# Designing a minibinder for a Lentzea DUF4240 protein

The target was a DUF4240 domain-containing protein from Lentzea, possibly one domain of it.

Target sequence: MLSALHRGHKPEDLPLLRFLAEQEALCRGNSQGLGEQAALAGFLLAEHRRPEDVWRHFAIKRANFDTGCAYDVEHLLAAGVAATVDHVRASDHPDRDEVLELLDLSLDEDDLEDWFEHRREWFGA

Starting binder: MRRFSEVSAEEFQEAAEEFVEENGHNPEGRPLTPENLPKAREALEGFLEALGVADDPEFREEFEEILERAARNGGVIEVFLRLLELRRQ

In silico complex, binder last:
């Protein structure tokens, strides 16, 4: 059932996925861990490739120690390495400089696409 | 009676936001735990009533299965991910 959901994203799902990601970040700010359902929701959001969602992904990643370790930075880069960095540089978001430091990586666009392919296989299996 | 398949993405999101505002600031992130199931079920019934789908018999069967799985996994996220999947069908 859930495997069918992640095989293709639908534009109409985006508002709900953003909401679930925001609620997960709030929830994890007061608790521990990262559940498989939250990982799937985060990945489904990442599949929409919207640069403005970097802030939602960052909120999850910074929410607690476990999310910091387990929530891959590639979620933040979902719109593309260059596109995401450009978006963050142009932003007046209070976390701008922290995210720019986090994204100062040697990861390139091909690495990002490999990550997406691997994650699709992981949720599809 | 309204069918669940008739619910739009906007209607679904608005109802989900209301549900979480009223019930979902759970610090544990698991409103469907065994300890919380009676309260979570009552709140989810309100969600279904807000969408007008509480009496759809095919949906009710699927919903009960979703609740059983979510209670084992402890996550409101699983409830909404499964409802999202059903809405796509």
């Amino acid at each position: 059932m859930l495997s069918a959901l992640h095989r293709g994203h639908k534009p109409e799902d985006l508002p709900l996925l953003r909401f679930l990601a925001e609620q997960e970040a709030l929830c994890r700010g007061n608790s521990q861990g990262l559940g498989e359902q939250a990982a799937l929701a985060g990945f489904l959001l990442a599949e929409h490739r919207r640069p403005e969602d970097v802030w939602r992904h960052f909120a999850i990643k910074r929410a607690n120690f476990d999310t910091g370790c387990a929530y891959d930075v590639e979620h933040l880069l979902a719109a593309g390495v260059a596109a995401t960095v450009d978006h963050v540089r142009a932003s007046d978001h209070p976390d701008r400089d922290e995210v720019l430091e986090l994204l100062d990586l040697s990861l390139d666009e091909d690495d990002l696409e490999d990550w997406f392919e691997h994650r699709r296989e992981w949720f599809g299996a | 009676m309204r069918r669940f398949s008739e619910v739009s993405a906007e209607e679904f999101q608005e109802a989900a936001e209301e549900f979480v505002e009223e019930n979902g600031h759970n610090p544990e992130g698991r409103p469907l735990t065994p300890e919380n199931l009676p309260k979570a079920r009552e709140a989810l019934e309100g969600f279904l009533e807000a969408l007008g789908v509480a009496d759809d018999p095919e949906f009710r069967e699927e919903f009960e299965e979703i609740l059983e799985r979510a209670a084992r996994n402890g996550g409101v996220i699983e409830v909404f991910l499964r409802l999202l999947e059903l809405r796509r069908q």

All structures and effects here were computed, and none has experimental confirmation.

1. L84M, in the binder's helix 4, was predicted to leave binding about as it was. Leucine had packed against target L5, D13 and L16, and the more flexible methionine traded L5 for L17. One hydrophobic side chain seemingly stood in for another, and the starting design remained the running best.

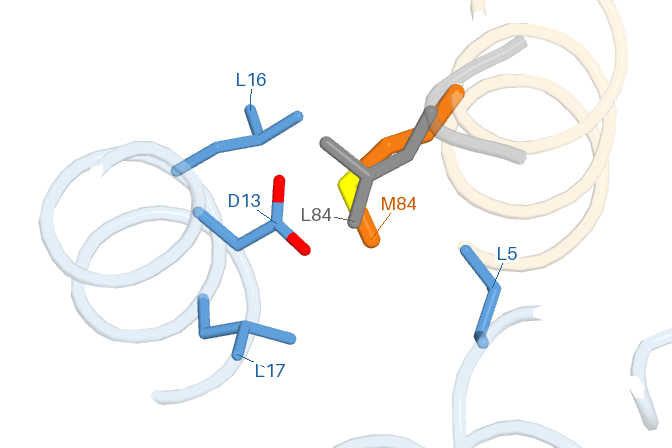
L84M near target L5, D13, L16 and L17, with the old side chain gray, the new one orange and target residues blue. Throughout, dashed lines are the polar contacts of just the one model drawn; the description keeps to bonds found in a majority of the models.

2. The A16R, E17R, R87K and R88Q variant was predicted to be far less able to bind. In helix 1, A16 had grazed target L16 and F19, while E17 lay against F19. In helix 4, R87 had formed a salt bridge with target D13, and R88 a hydrogen bond to the backbone of target L5. The variant had no reliable placement, so the cause stayed unclear.

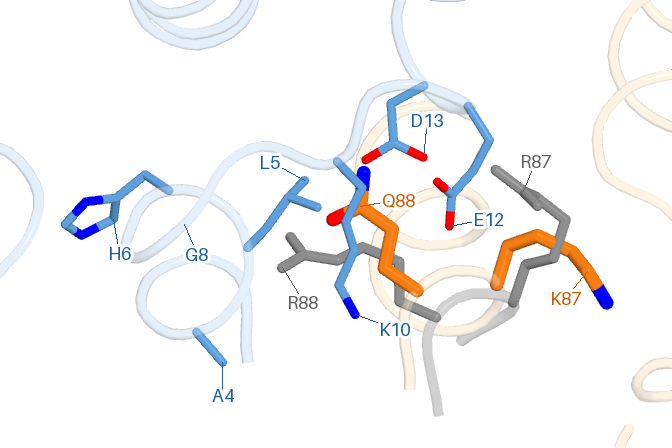
R88Q and R87K laid onto the earlier pose, near target L5, K10 and D13.

3. Checked computationally, Q13F, A16V, I77K and L81R looked like a large downgrade, with no dependable pose. Q13 had hydrogen-bonded to the backbone of target P15 and L16, which a phenylalanine side chain cannot do. I77 and L81, in helix 4, had covered target A38 and A41 respectively, and charges may have been costly on that nonpolar surface.

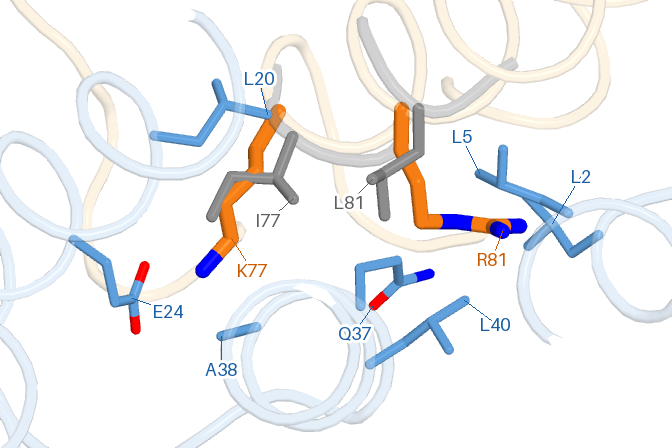
L81R and I77K laid onto the earlier pose, near target E24, Q37 and A38.

4. For I77T, the predicted effect on binding was favorable. Isoleucine had packed against target E24, Q37 and A38. Threonine kept the first two contacts and added a hydrogen bond to E24, suggesting that a small hydroxyl-bearing side chain suited these polar neighbors. This became the running best.

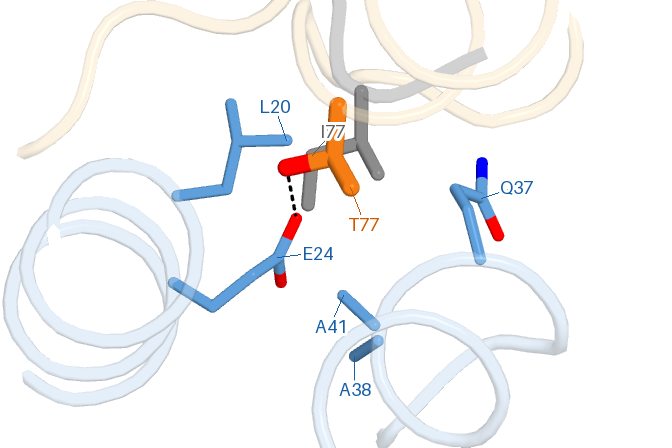
I77T beside target E24, Q37 and A38.

5. What F80W and E85W did, in the prediction, was reduce binding. Both helix 4 tryptophans reached further: position 80 added target L16 to L20, and position 85 added target M1 to A4 and L5. The contacts did not explain the decline, a reminder that touching more need not mean fitting better.

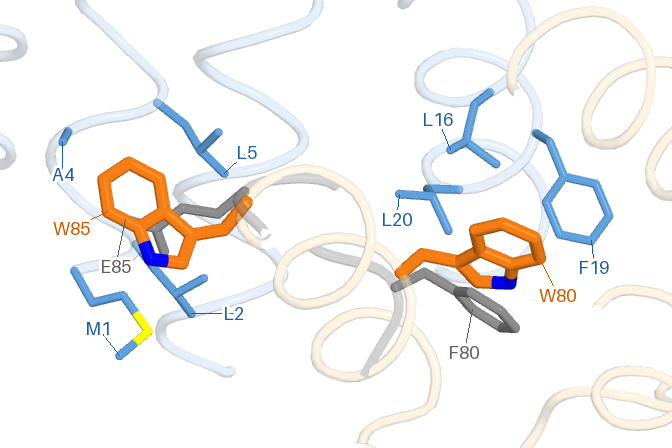
E85W and F80W near target M1, L5, L16 and L20.

6. The F80Q and R82Q variant was expected to bind far less well and could not be placed with confidence. F80 had rested on target L20, and R82 on target L2. Glutamine offers less hydrophobic surface than phenylalanine and lacks arginine's charge, but neither loss was tested separately.

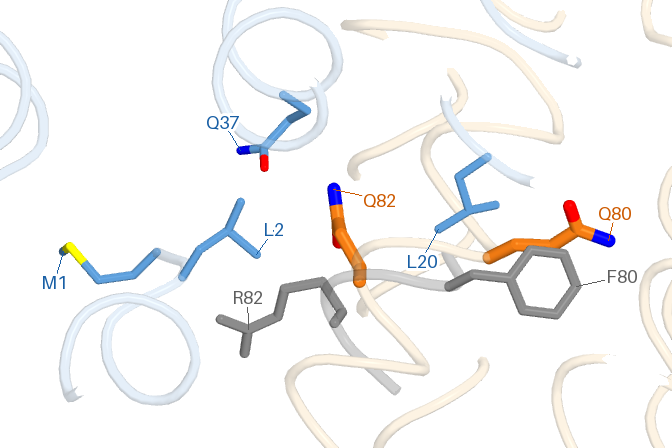
R82Q and F80Q near target L2 and L20.

7. Modelled together, V20I and L81Y looked like a downgrade, and their pose was uncertain. V20, in helix 1, had touched target F19 and Q23, while L81 sat among target L5, L20, Q37, L40 and A41. Tyrosine may have been too bulky or polar for that largely hydrophobic pocket.

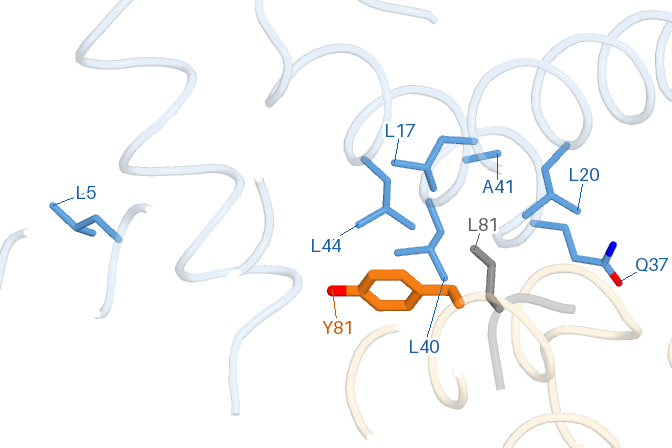
L81Y among target L5, L20, Q37, L40 and A41.

8. The computed verdict on E78G and E85Q was unfavorable. Q85 gained a hydrogen bond to the backbone of target M1, but glycine gave up most of E78's contact with target Q37, and binder T77 lost its packing there too. Glycine also tends to destabilize helices, so the losses may have outweighed the new bond.

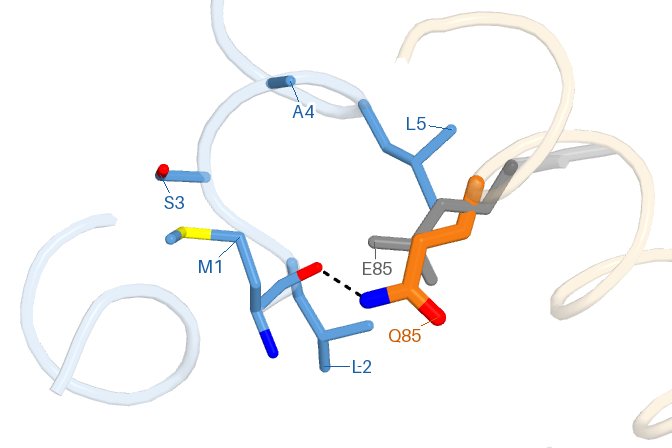
E85Q beside target M1, L2, A4 and L5.

9. Q13N, E17R, F80L and E85L were predicted to boost binding, and the pose shifted. Where Q13 had packed on target P15 and L16, N13 kept L16 and hydrogen-bonded to target D13 and the backbone of E12. R17 still lay against target F19, while L80 lost steady contact. Position 85 moved from target A4 and L5 to M1, L5 and L44, a patch that plausibly suited leucine better than glutamate.

Binder H25, N73 and G75 also gained hydrogen bonds to target Q23, E36 and Q37 respectively, although T77 lost its bond to target E24. No single mutation could take the credit, and all four entered the running best.

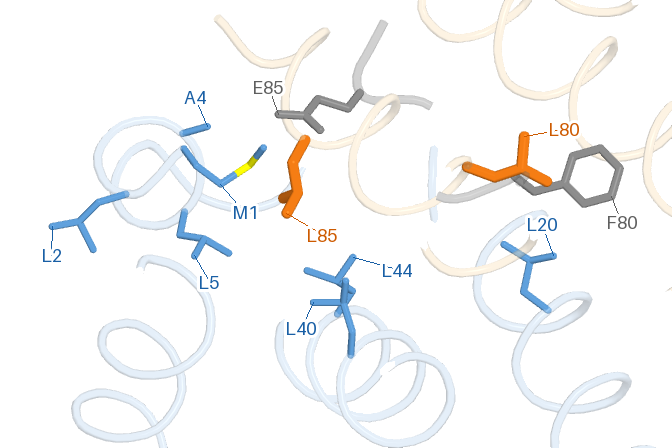
E85L and F80L near target M1, L5, L20 and L44.

10. The R69E, T77S, R82Q and L85A variant was predicted to be much less able to bind, with no trustworthy pose. R69, in helix 3, and R82 had both hydrogen-bonded to the backbone of target F123, and glutamate cannot donate such a bond. Serine and alanine also offered less surface to pack against target Q37 and L44, respectively.

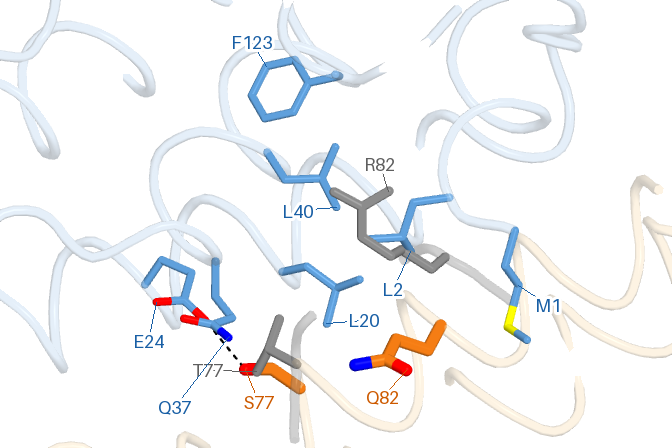
T77S and R82Q near target Q37, L40 and F123.

11. In the model, A16F, I66V, R88M and Q89M looked like a downgrade. F16 added target L20 to its L16 contact, V66 in helix 3 lost target M1, and the terminal residue 89 moved from target A4 to M1. M88 could not keep arginine's salt bridge to target E47 or its hydrogen bond to the G8 backbone. Binder N73 and G75 lost their bonds too, so the cost may have been spread widely.

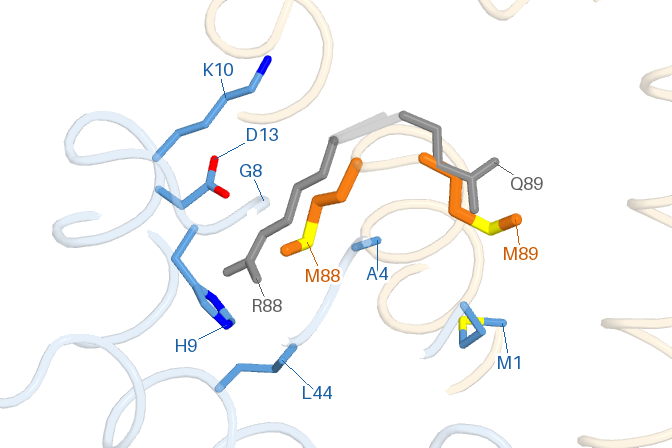
R88M and Q89M near target M1, A4, G8 and H9.

12. The prediction for N13L and L85R was strongly unfavorable, and the binder adopted a different pose. L13 gave up asparagine's hydrogen bonds to target E12 and D13 and landed on target A4 and L5. R85 left the hydrophobic patch for a salt bridge with target E36. Swapping polar and nonpolar character at both sites probably undermined the earlier arrangement.

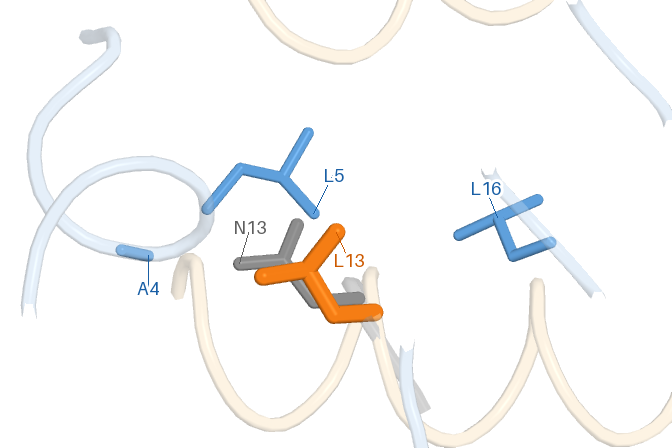
N13L near target A4, L5 and L16, with the old binder laid onto the new pose.

13. What E21S, E28R, R69I and L81F did was sharply reduce predicted binding. Position 21 still only brushed target F19. Binder loop residue 28 lost its backbone hydrogen bond to target R28, and I69 lost the bonds to target F123 and A125. F81 added target L17 and Q37 to leucine's contacts, but binder N13, T77 and R82 each lost a hydrogen bond. The larger ring may have disturbed the fit, though it was not tested alone.

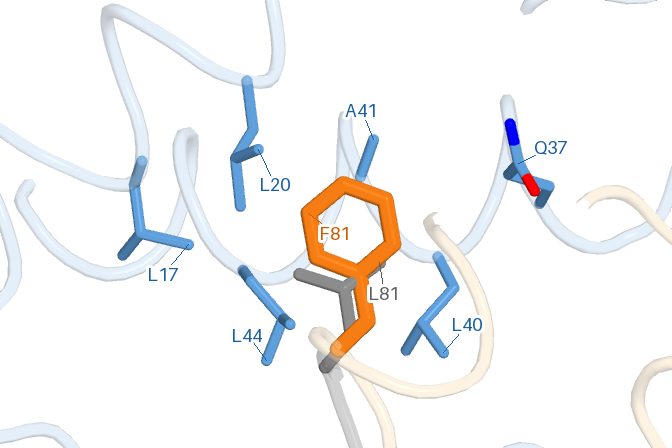
L81F among target L17, L20, L40, A41 and L44.

14. The E21R variant was expected to be less able to bind. This helix 1 position lost its faint contact with target F19, binder R17 also left F19, and binder N73 lost its backbone bond to target E36. Repulsion between R21 and R17, one helical turn apart, was a possible cause.

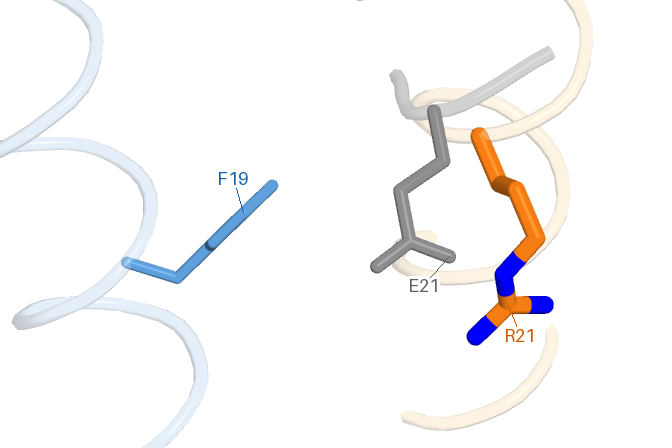
E21R near target F19.

15. Checked computationally, I66L and L84I looked like a major downgrade. L66 lost target M1, while I84 added target L16 to its D13 contact. The pose shifted, and binder N13, H25 and N73 lost hydrogen bonds. Even these conservative swaps change side-chain branching, which may have altered how the helices packed.

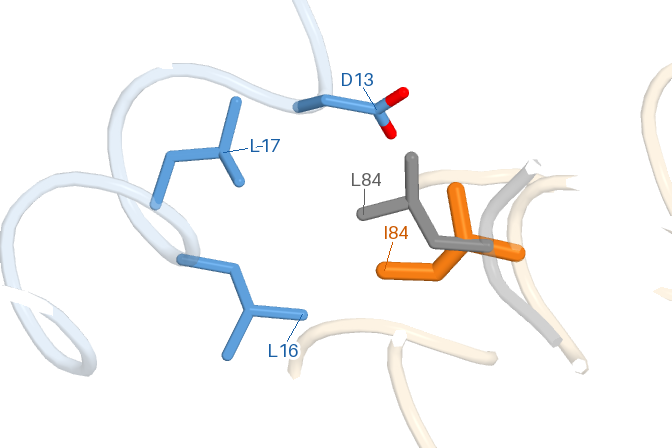
L84I beside target D13, L16 and L17.

16. For A9Y, V20P, H25Q and R82W, the computed call was strongly unfavorable, with no reliable pose. A9 and V20 had packed against target E12 and F19, while H25 and R82 had hydrogen-bonded to target Q23 and F123. Proline inside helix 1 was a likely culprit, since it interrupts helical hydrogen bonding, but any of the four could have contributed.

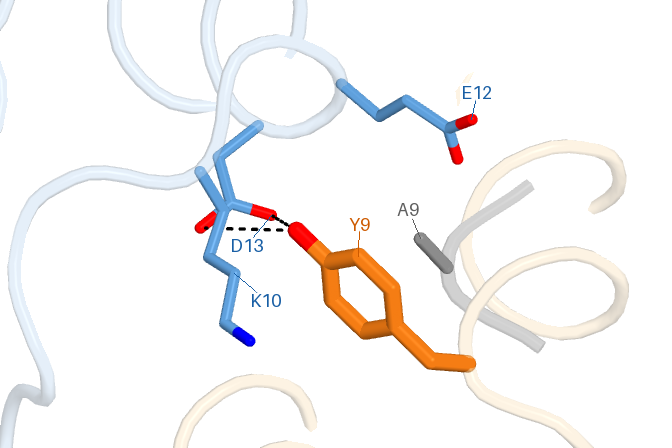
A9Y near target K10, E12 and D13.

17. V20H, L81S, L85R and R87Y were predicted to weaken binding greatly, and the placement became uncertain. L81 and L85 had together covered target M1, L5, L20, L40, A41 and L44, a surface probably ill-suited to serine and arginine. The mutations also replaced V20 against target F19 and removed the charge that paired R87 with target D13.

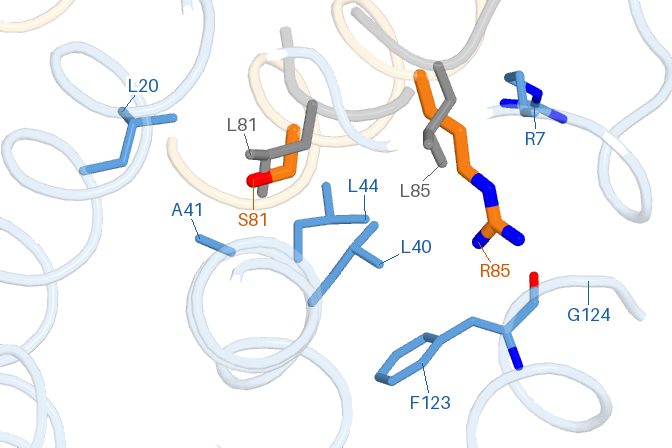
L81S and L85R near target L20, L40, A41 and L44.

18. The A15R and A43K variant was predicted to be better able to bind. Neither position, in helices 1 and 2 respectively, touched the target steadily before or after. Binder R82 gained a salt bridge with target E36, although binder E78 came close to that same negative charge and H25 and N73 lost hydrogen bonds. Any benefit seemed indirect, perhaps through overall charge or helix positioning. Both mutations joined the running best.

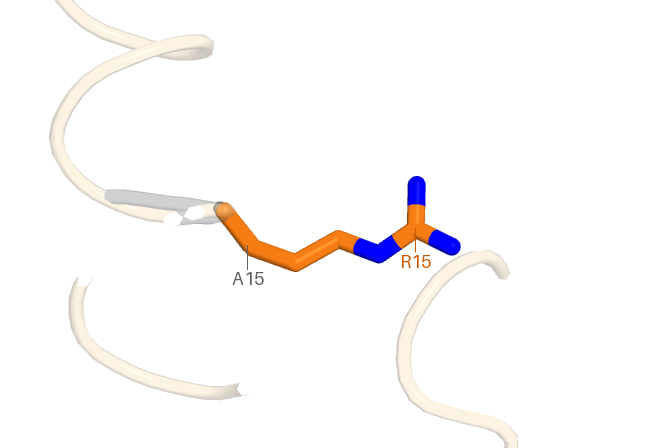
A15R, with no target residue close enough to be drawn.

19. In the prediction, L85V and R88L looked like a wash. Valine kept leucine's contacts with target L5 and L44. L88 still packed on target H9 and K10 but lost the salt bridge to E47, while binder L84 gained target L17. The retained packing may have been enough, and the running best stayed unchanged.

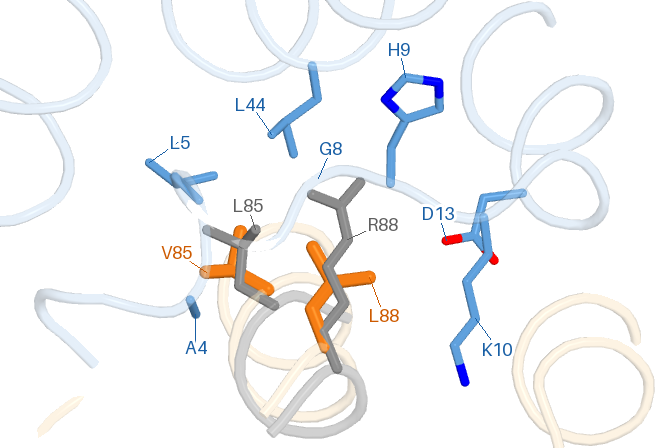
R88L and L85V near target L5, H9, K10 and L44.

The best overall was design 18, carrying Q13N, A15R, E17R, A43K, I77T, F80L and E85L. Its modelled interface was confident, and its predicted binding was far better than the start's.

Final binder: MRRFSEVSAEEFNERAREFVEENGHNPEGRPLTPENLPKAREKLEGFLEALGVADDPEFREEFEEILERAARNGGVTEVLLRLLLLRRQ

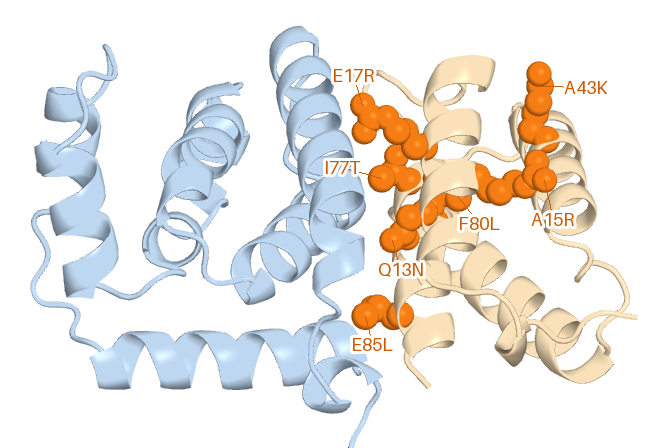
The final complex, with the target pale blue, the binder pale orange and side chains that differ from the start as orange spheres.

The predictions favored medium-sized aliphatic side chains at the center of the interface: leucine at binder 81 against target L20, L40, A41 and L44, and leucine or perhaps valine at 85 against target L5 and L44. Small nonpolar A16 and V20 met target L16 and F19.

Around that center they favored polar partners: asparagine at 13 for target E12 and D13, threonine at 77 beside target Q37, and arginines at 69 and 82 for the target F123 backbone, with R82 also reaching target E36. Binder R88 paired with target E47 but appeared replaceable.

Designs with aromatic or polar residues at 81, arginine at 85, or proline or glycine in the contacting helices were all predicted to bind worse, though these mutations always came with others. Only I77T was isolated as an improvement, and extra contacts alone were a poor guide to predicted binding.